Target, bacterial sirohydrochlorin cobaltochelatase: MKDAMLVMVHGSPRPIANTDMFAVVDVVRERGVYPIVEVGFMECNEPSIPQAIDRCVEQGAQRVIAVPYFLHTGMHVTDDLPNLLDQAQAQYPEVQFLMGDYLGHDPLLADVILERAKQVEA

Starting binder: SEMERELAEELGNIGRALERFERSLAAAQAAPLSGEAREAAVENVIAQHSNRLRILIRRYRERLEEYLAQ

In silico complex, binder last:
């Protein structure tokens, strides 16, 4: 089974705002867990999530594992992203689309917060 | 309390996810597909929505455990 990872990102009218996310995704690619890794944007930037899904399928993905690059829940996580994956599943009935949880709360995030705080201590 | 409000929101998310599941199943069953292709489409919809529901139920359980521990 050929898996694709799709990172779903809000997007920004200021492209520089996406630079750090792309750096994180590049590390994910370097780890080599998934043969296909794509980024899709909800707004402002290309590729859109539907376009990124098309790219995953064009590369031969049989299963797309979509992860929201979001720290907070909200209408995007509860409604908009699931709607987009429902539409993808209808468009590609032969491909499996699964959505992972948003980033939310994780001990790894707590570690990063504490590290950043320590960096400014005198 | 804020925890009770959070529990109600998480339960609402589960309810909306069930509605999505029903709509997606109906669409897959109504699709103009062959018998084998339709069966595969239905299986993929079930997998997709079962996975989403499992995540939401786990979150609800975690919030409930926090509430009961206070």
């Amino acid at each position: 089974m050929k898996d694709a990872m799709l990172v779903m990102v809000h997007g920004s009218p200021r492209p520089i705002a996406n630079t750090d996310m792309f750096a994180v995704v590049d590390v994910v690619r370097e780890r080599g867990v998934y043969p296909i890794v794509e980024v899709g944007f909800m707004e402002c930037n290309e590729p859109s999530i539907p376009q990124a899904i098309d790219r995953c399928v064009e590369q031969g993905a049989q299963r797309v594992i979509a992860v929201p690059y979001f720290l907070h829940t909200g209408m995007h996580v509860t409604d908009d992203l699931p709607n987009l994956l429902d539409q993808a599943q209808a468009q590609y009935p032969e491909v499996q689309f699964l959505m992972g949880d948003y980033l939310g709360h994780d001990p790894l995030l707590a570690d990063v917060i504490l590290e950043r705080a320590k960096q400014v201590e005198a | 309390s804020e925890m009770e409000r959070e529990l109600a929101e998480e339960l609402g998310n589960i309810g909306r996810a069930l509605e999505r599941f029903e709509r997606s199943l109906a669409a897959a069953q109504a699709a103009p597909l062959s018998g084998e292709a339709r069966e595969a489409a239905v299986e993929n919809v079930i997998a997709q929505h079962s996975n989403r529901l499992r995540i939401l139920i786990r979150r609800y359980r975690e919030r409930l455990e926090e509430y009961l521990a206070q």

The site on the target runs from a helix (T78, D79, P82, N83, D86, Q89) through a loop (P93 to V95) and a strand (Q96 to M99) into another loop (G100 to Y102). The minibinder has two helices, and its starting sequence is the first running best. All structures and outcomes here are model predictions, not experimental results.

## Mutant 1: R59L

Q: What does R59L, late in the binder's second helix, do?

A: The mutant is expected to be a weaker binder than the running best and is dropped. R59 lies against the target's D101 and Y102, forming a salt bridge with the former and a hydrogen bond with the latter. Leucine can make neither bond, which may be why the mutant has no reliable pose.

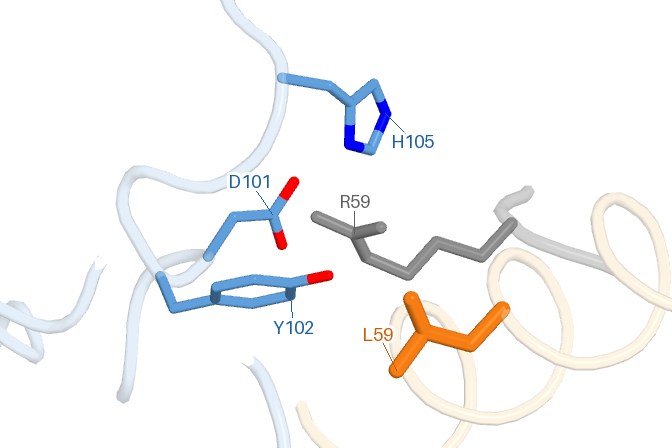
R59L near the target's D101, Y102 and H105, with the old side chain gray, the new one orange and target residues blue. In every panel, a dashed line is a polar contact in that particular model; a bond that most other predictions lack is treated as absent in the text.

## Mutant 2: N44D

Q: How does N44D, in the second helix, fare?

A: A far weaker binder is expected, and N44 stays. Its amide hydrogen-bonds to the backbone of the target's P93 and rests on Q96. Proline's backbone can only accept a hydrogen bond, and aspartate has none to donate. That probably explains why the complex becomes uncertain.

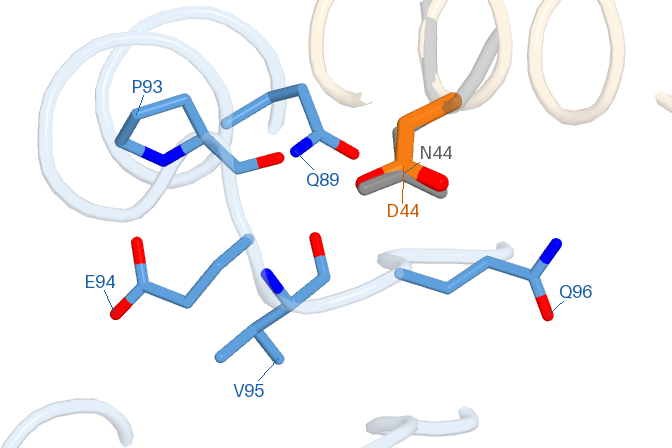
N44D, laid onto the earlier design's pose, near the target's P93, V95 and Q96.

## Mutant 3: R20N

Q: What follows from R20N in the first helix?

A: Predicted binding is about the same, so R20 remains. Arginine forms salt bridges with the target's D79 and D86, lies on P82 and hydrogen-bonds to N83, whereas the shorter asparagine only grazes N83 and D86. Among several shifts nearby, the binder's R16 pairs with D79, which may compensate.

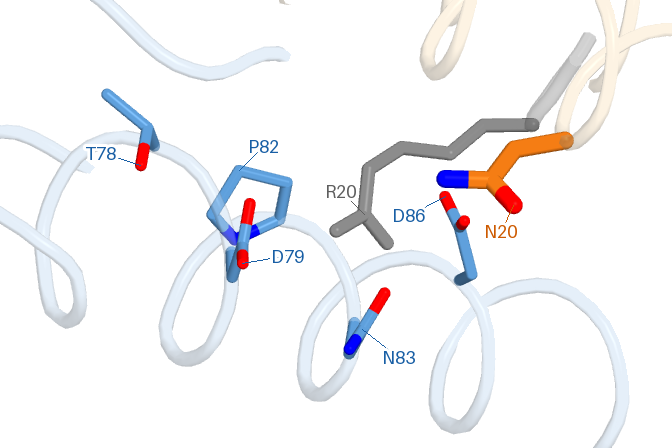
R20N beside the target's D79, P82, N83 and D86.

## Mutant 4: R52D

Q: What does reversing a second-helix charge with R52D do?

A: The mutant is expected to bind about as well as the running best, which stands. R52 hydrogen-bonds to the target's V77 backbone and leans on M99. Aspartate loses both and puts a negative charge near D86. The binder's R16 replaces R20 as the partner of D79, but the contacts do not fully explain the tolerance.

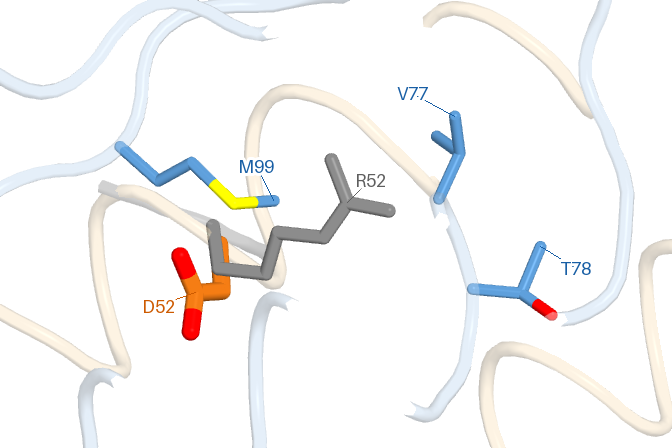
R52D with the target's V77, T78 and M99.

## Mutant 5: N44H

Q: How does N44H compare with the running best?

A: It is expected to be a much weaker binder and is discarded. No dependable pose emerges. Histidine can donate a hydrogen bond, but its ring may not fit where asparagine meets the target's P93 backbone and Q96.

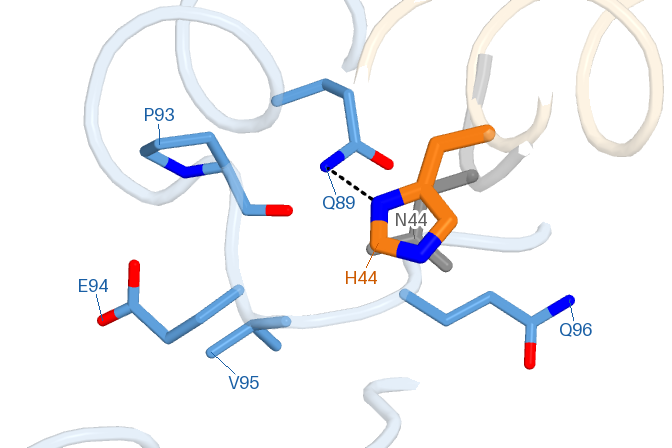
N44H near the target's P93, V95 and Q96.

## Mutant 6: N44R

Q: What happens with N44R?

A: The expectation is a far weaker binder, so N44 is retained. The binder's placement is again unresolved. Arginine is a good donor but much longer, which suggests that reaching the target's P93 backbone takes the right size as well as the right chemistry.

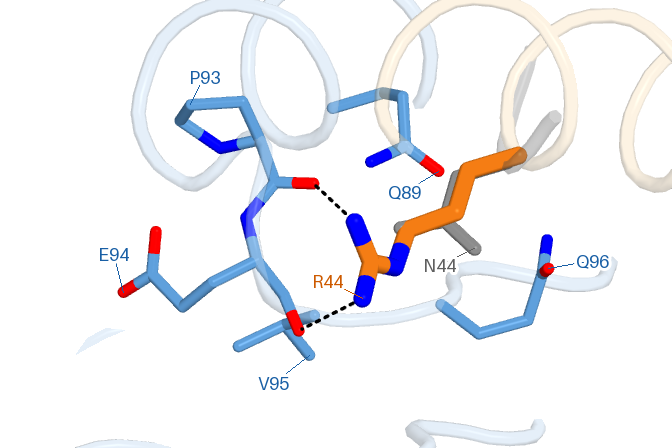
N44R alongside the target's P93, V95 and Q96.

## Mutant 7: A41E

Q: What is the effect of A41E in the second helix?

A: This mutant is expected to be a weaker binder and is set aside. Alanine's methyl group sits on the target's P93, while the glutamate version has no trustworthy pose. A charge is probably a poor match for proline's nonpolar ring.

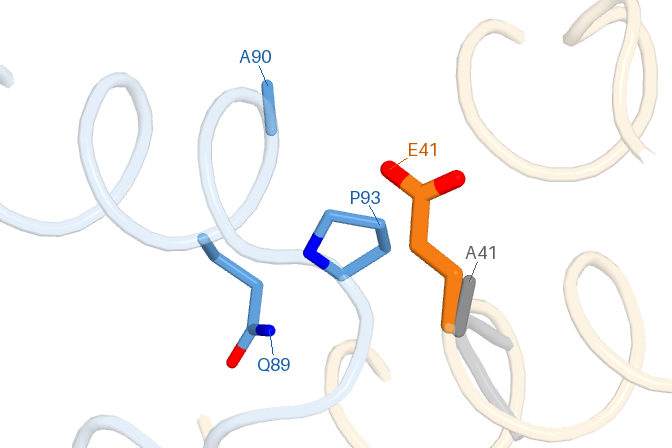
A41E next to the target's Q89, A90 and P93.

## Mutant 8: H49F

Q: Where does H49F, in the second helix, leave the design?

A: Expected binding is essentially unchanged, and H49 stays. Histidine hydrogen-bonds to the target's D86, while phenylalanine finds no lasting contact. The binder's R20 also loses its bridge to D86, and its Q48 gains a hydrogen bond to the F97 backbone. The histidine's bond appears dispensable here.

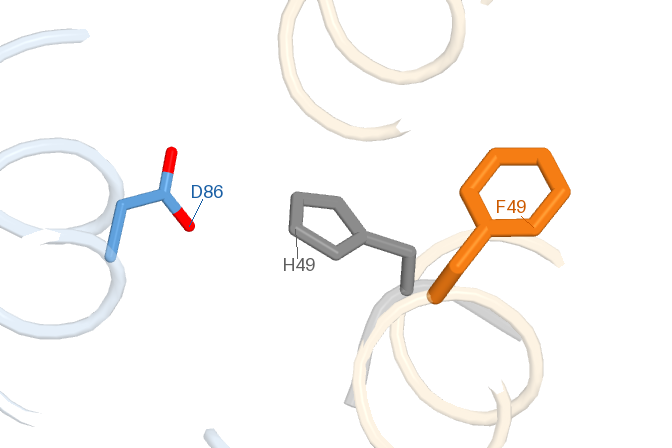
H49F and the target's D86.

## Mutant 9: N44S, V45S, N51A and R59M

Q: What do N44S, V45S, N51A and R59M do together in the second helix?

A: They give what is expected to be a far weaker binder, and none is kept. The original N44 and N51 hydrogen-bond to the target's backbone at P93 and M99, V45 brushes Q89, and R59 binds D101 and Y102. The mutant cannot be placed with confidence. Earlier results make positions 44 and 59 suspects, but no single change can be blamed.

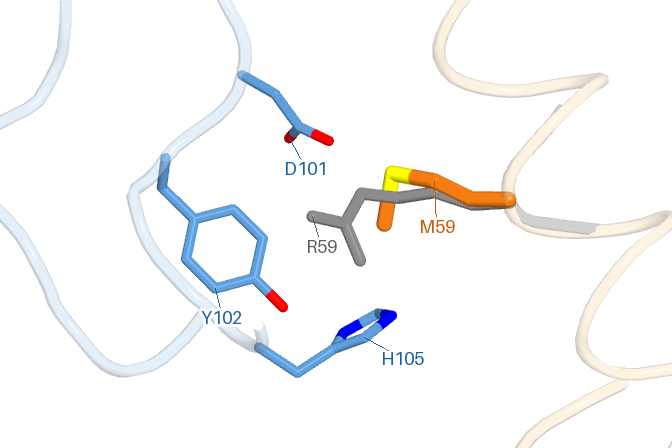
R59M, laid onto the earlier design's pose, near the target's D101, Y102 and H105.

## Mutant 10: A41L

Q: How does the design respond to A41L?

A: It is expected to be a stronger binder and becomes the running best. Leucine keeps alanine's contact with the target's P93 and extends to Q89, while the binder's Q48 moves from L85 and Q89 to a hydrogen bond with D86. Given the glutamate result, the benefit probably comes from added bulk that is nonpolar.

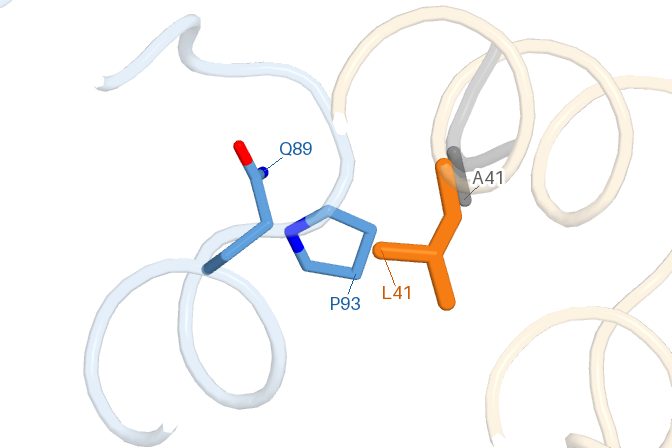
A41L by the target's Q89 and P93.

## Mutant 11: A47V

Q: What does A47V do in the second helix?

A: The prediction is about level with the running best, so the change is not adopted. Alanine skims the target's Q96 and L98, and valine only skims L98. The extra carbons seem to find little to hold.

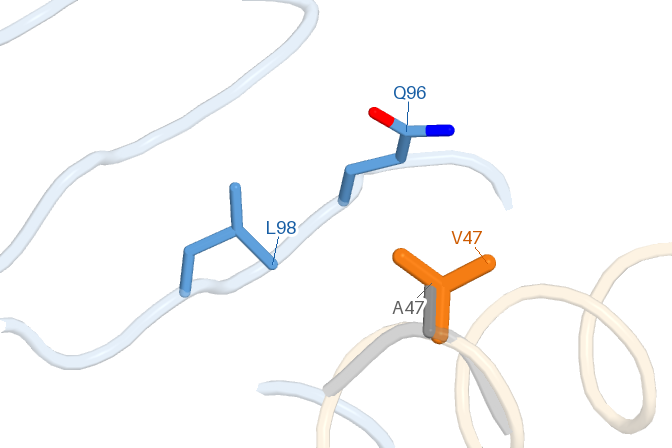
A47V near the target's Q96 and L98.

## Mutant 12: Q48N

Q: What comes of shortening a second-helix side chain with Q48N?

A: A weaker binder is expected, and Q48 stays. Glutamine hydrogen-bonds to the target's D86 and rests on F97. Asparagine still rests there but bonds to the F97 backbone instead. The binder's R52 leaves V77 and M99 for P82 and a salt bridge with D86. These trades do not clearly explain the decline.

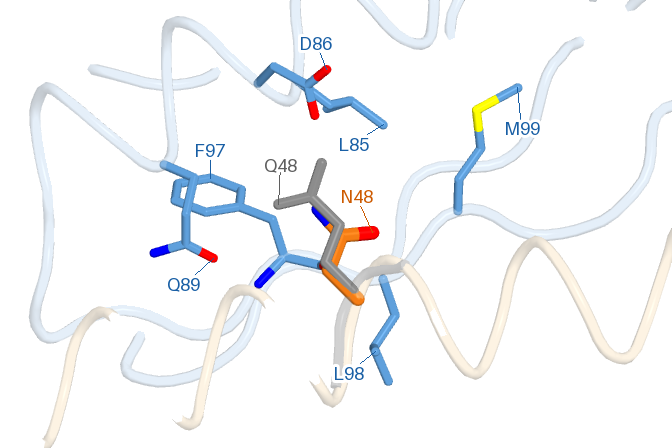
Q48N among the target's L85, D86, Q89 and F97.

## Mutant 13: N51M

Q: How does N51M, in the second helix, turn out?

A: The mutant is expected to be a weaker binder and is not kept. In the running best, N51 lies against the target's L98 and hydrogen-bonds to the M99 backbone. Methionine loses that bond and hardly meets L98, suggesting that this stretch of strand favors a polar partner for its backbone.

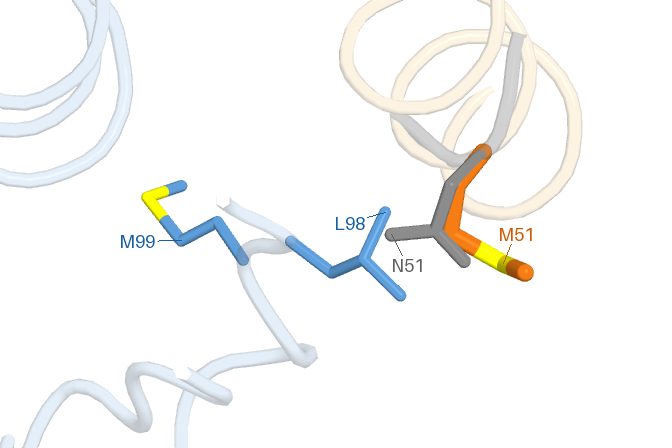
N51M beside the target's L98 and M99.

## Mutant 14: A37R

Q: What results from A37R, early in the second helix?

A: The result is expected to be a stronger binder, and A37R joins A41L in the running best. Alanine scarcely reaches the target's P93 and E94. Arginine's long, positive side chain forms a salt bridge with E94, the likely source of the gain.

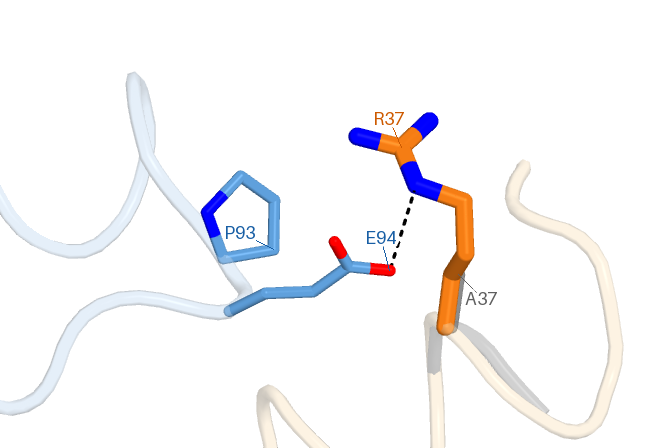
A37R with the target's P93 and E94.

## Mutant 15: Q48G

Q: What does removing a side chain with Q48G do?

A: This mutant is expected to be a stronger binder and takes over as the running best. Glycine gives up glutamine's bond to the target's D86 and only grazes F97 and L98. The binder's R52 shifts to P82 and D86, but it does so with Q48N too, so that alone cannot explain the gain. Perhaps having no side chain lets the helix settle more comfortably against the target.

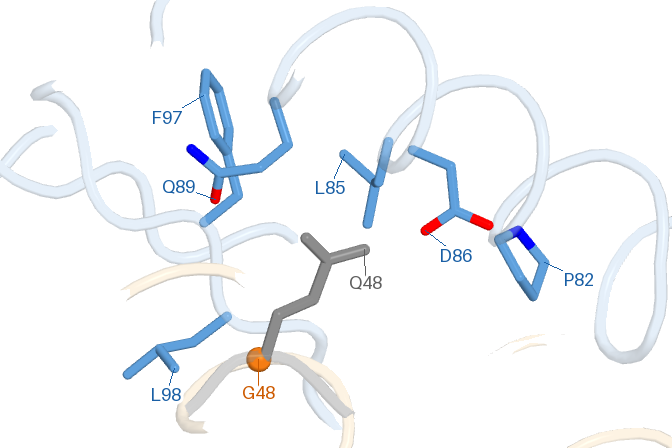
Q48G near the target's D86, F97 and L98.

## Mutant 16: N13L, A26E, A47V and R59H

Q: How do N13L and A26E in the first helix fare together with A47V and R59H in the second?

A: The combination is expected to be a stronger binder, and all four changes carry forward. L13 packs against the target's T78, which asparagine only brushed, and position 26 still has no steady contact. V47 now rests on Q96. H59 gives up arginine's salt bridge and its bond to Y102, but hydrogen-bonds to D101 and lies against both residues. The binder's R16 also pairs with D79, and its R52 gains the P82 backbone and M99. No single change can be credited, and A47V alone made little difference earlier.

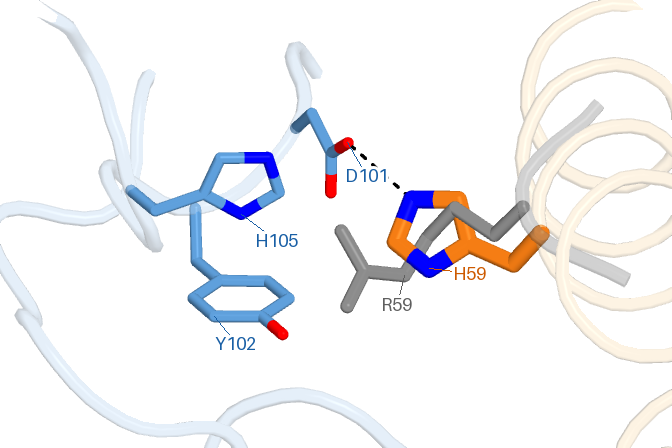
R59H beside the target's D101, Y102 and H105.

## Mutant 17: R52Y

Q: What does R52Y do to the running best?

A: It is expected to make a weaker binder, so R52 stays. Tyrosine preserves the packing on the target's P82 and M99 but loses the P82 backbone bond and the D86 salt bridge. A new bond from the binder's S24 to D86 apparently falls short. R52D may have been tolerated because R52 had not yet formed these interactions.

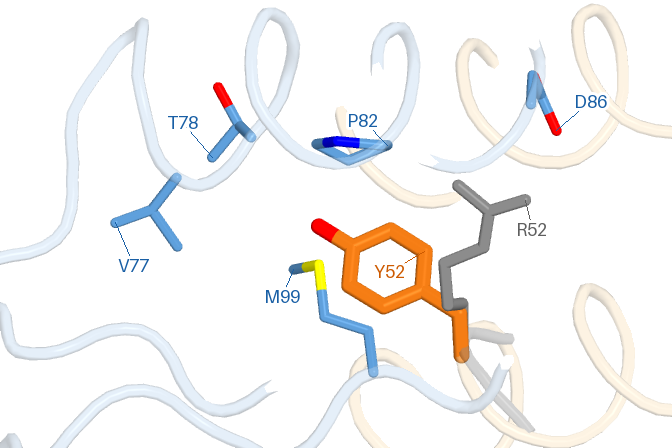
R52Y among the target's P82, D86 and M99.

## The resulting design

The overall best is mutant 16: SEMERELAEELGLIGRALERFERSLEAAQAAPLSGERREALVENVIVGHSNRLRILIRHYRERLEEYLAQ

It carries N13L, A26E, A37R, A41L, A47V, Q48G and R59H. It is expected to be a far stronger binder than the start, and its interface is predicted with confidence.

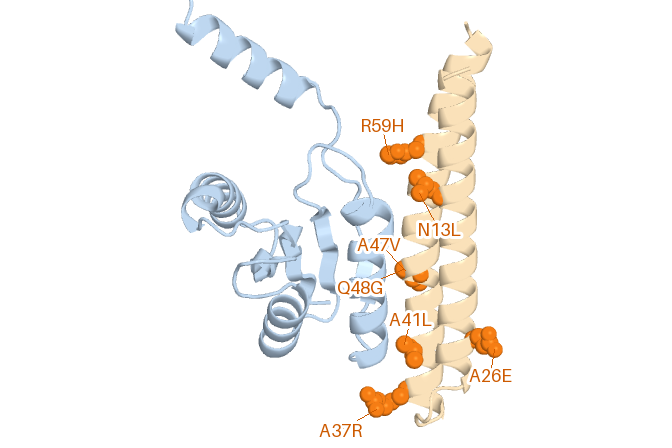
The whole final complex, with the target pale blue, the binder pale orange and the side chains that differ from the start as orange spheres.

## What this target wants

The predictions favor asparagine at binder positions 44 and 51, where a compact amide can hydrogen-bond to the target's backbone along its loop and strand. They also favor nonpolar bulk at 41 against P93 and Q89, a long positive side chain at 37 for E94, and glycine at 48. In the final arrangement, arginine suits position 52 beside P82 and D86, and position 59 appears to need a hydrogen-bond donor for D101, such as arginine or histidine.

The binder's R16, R20 and R58 also pair with target aspartates, although R20, like H49, is replaceable in the starting design. L13, E26, V47 and H59 are favored only as a group.

The predictions argue most strongly against replacing the binder's N44. They also disfavor glutamate at 41, asparagine at 48, methionine at 51, tyrosine at 52 and leucine at 59.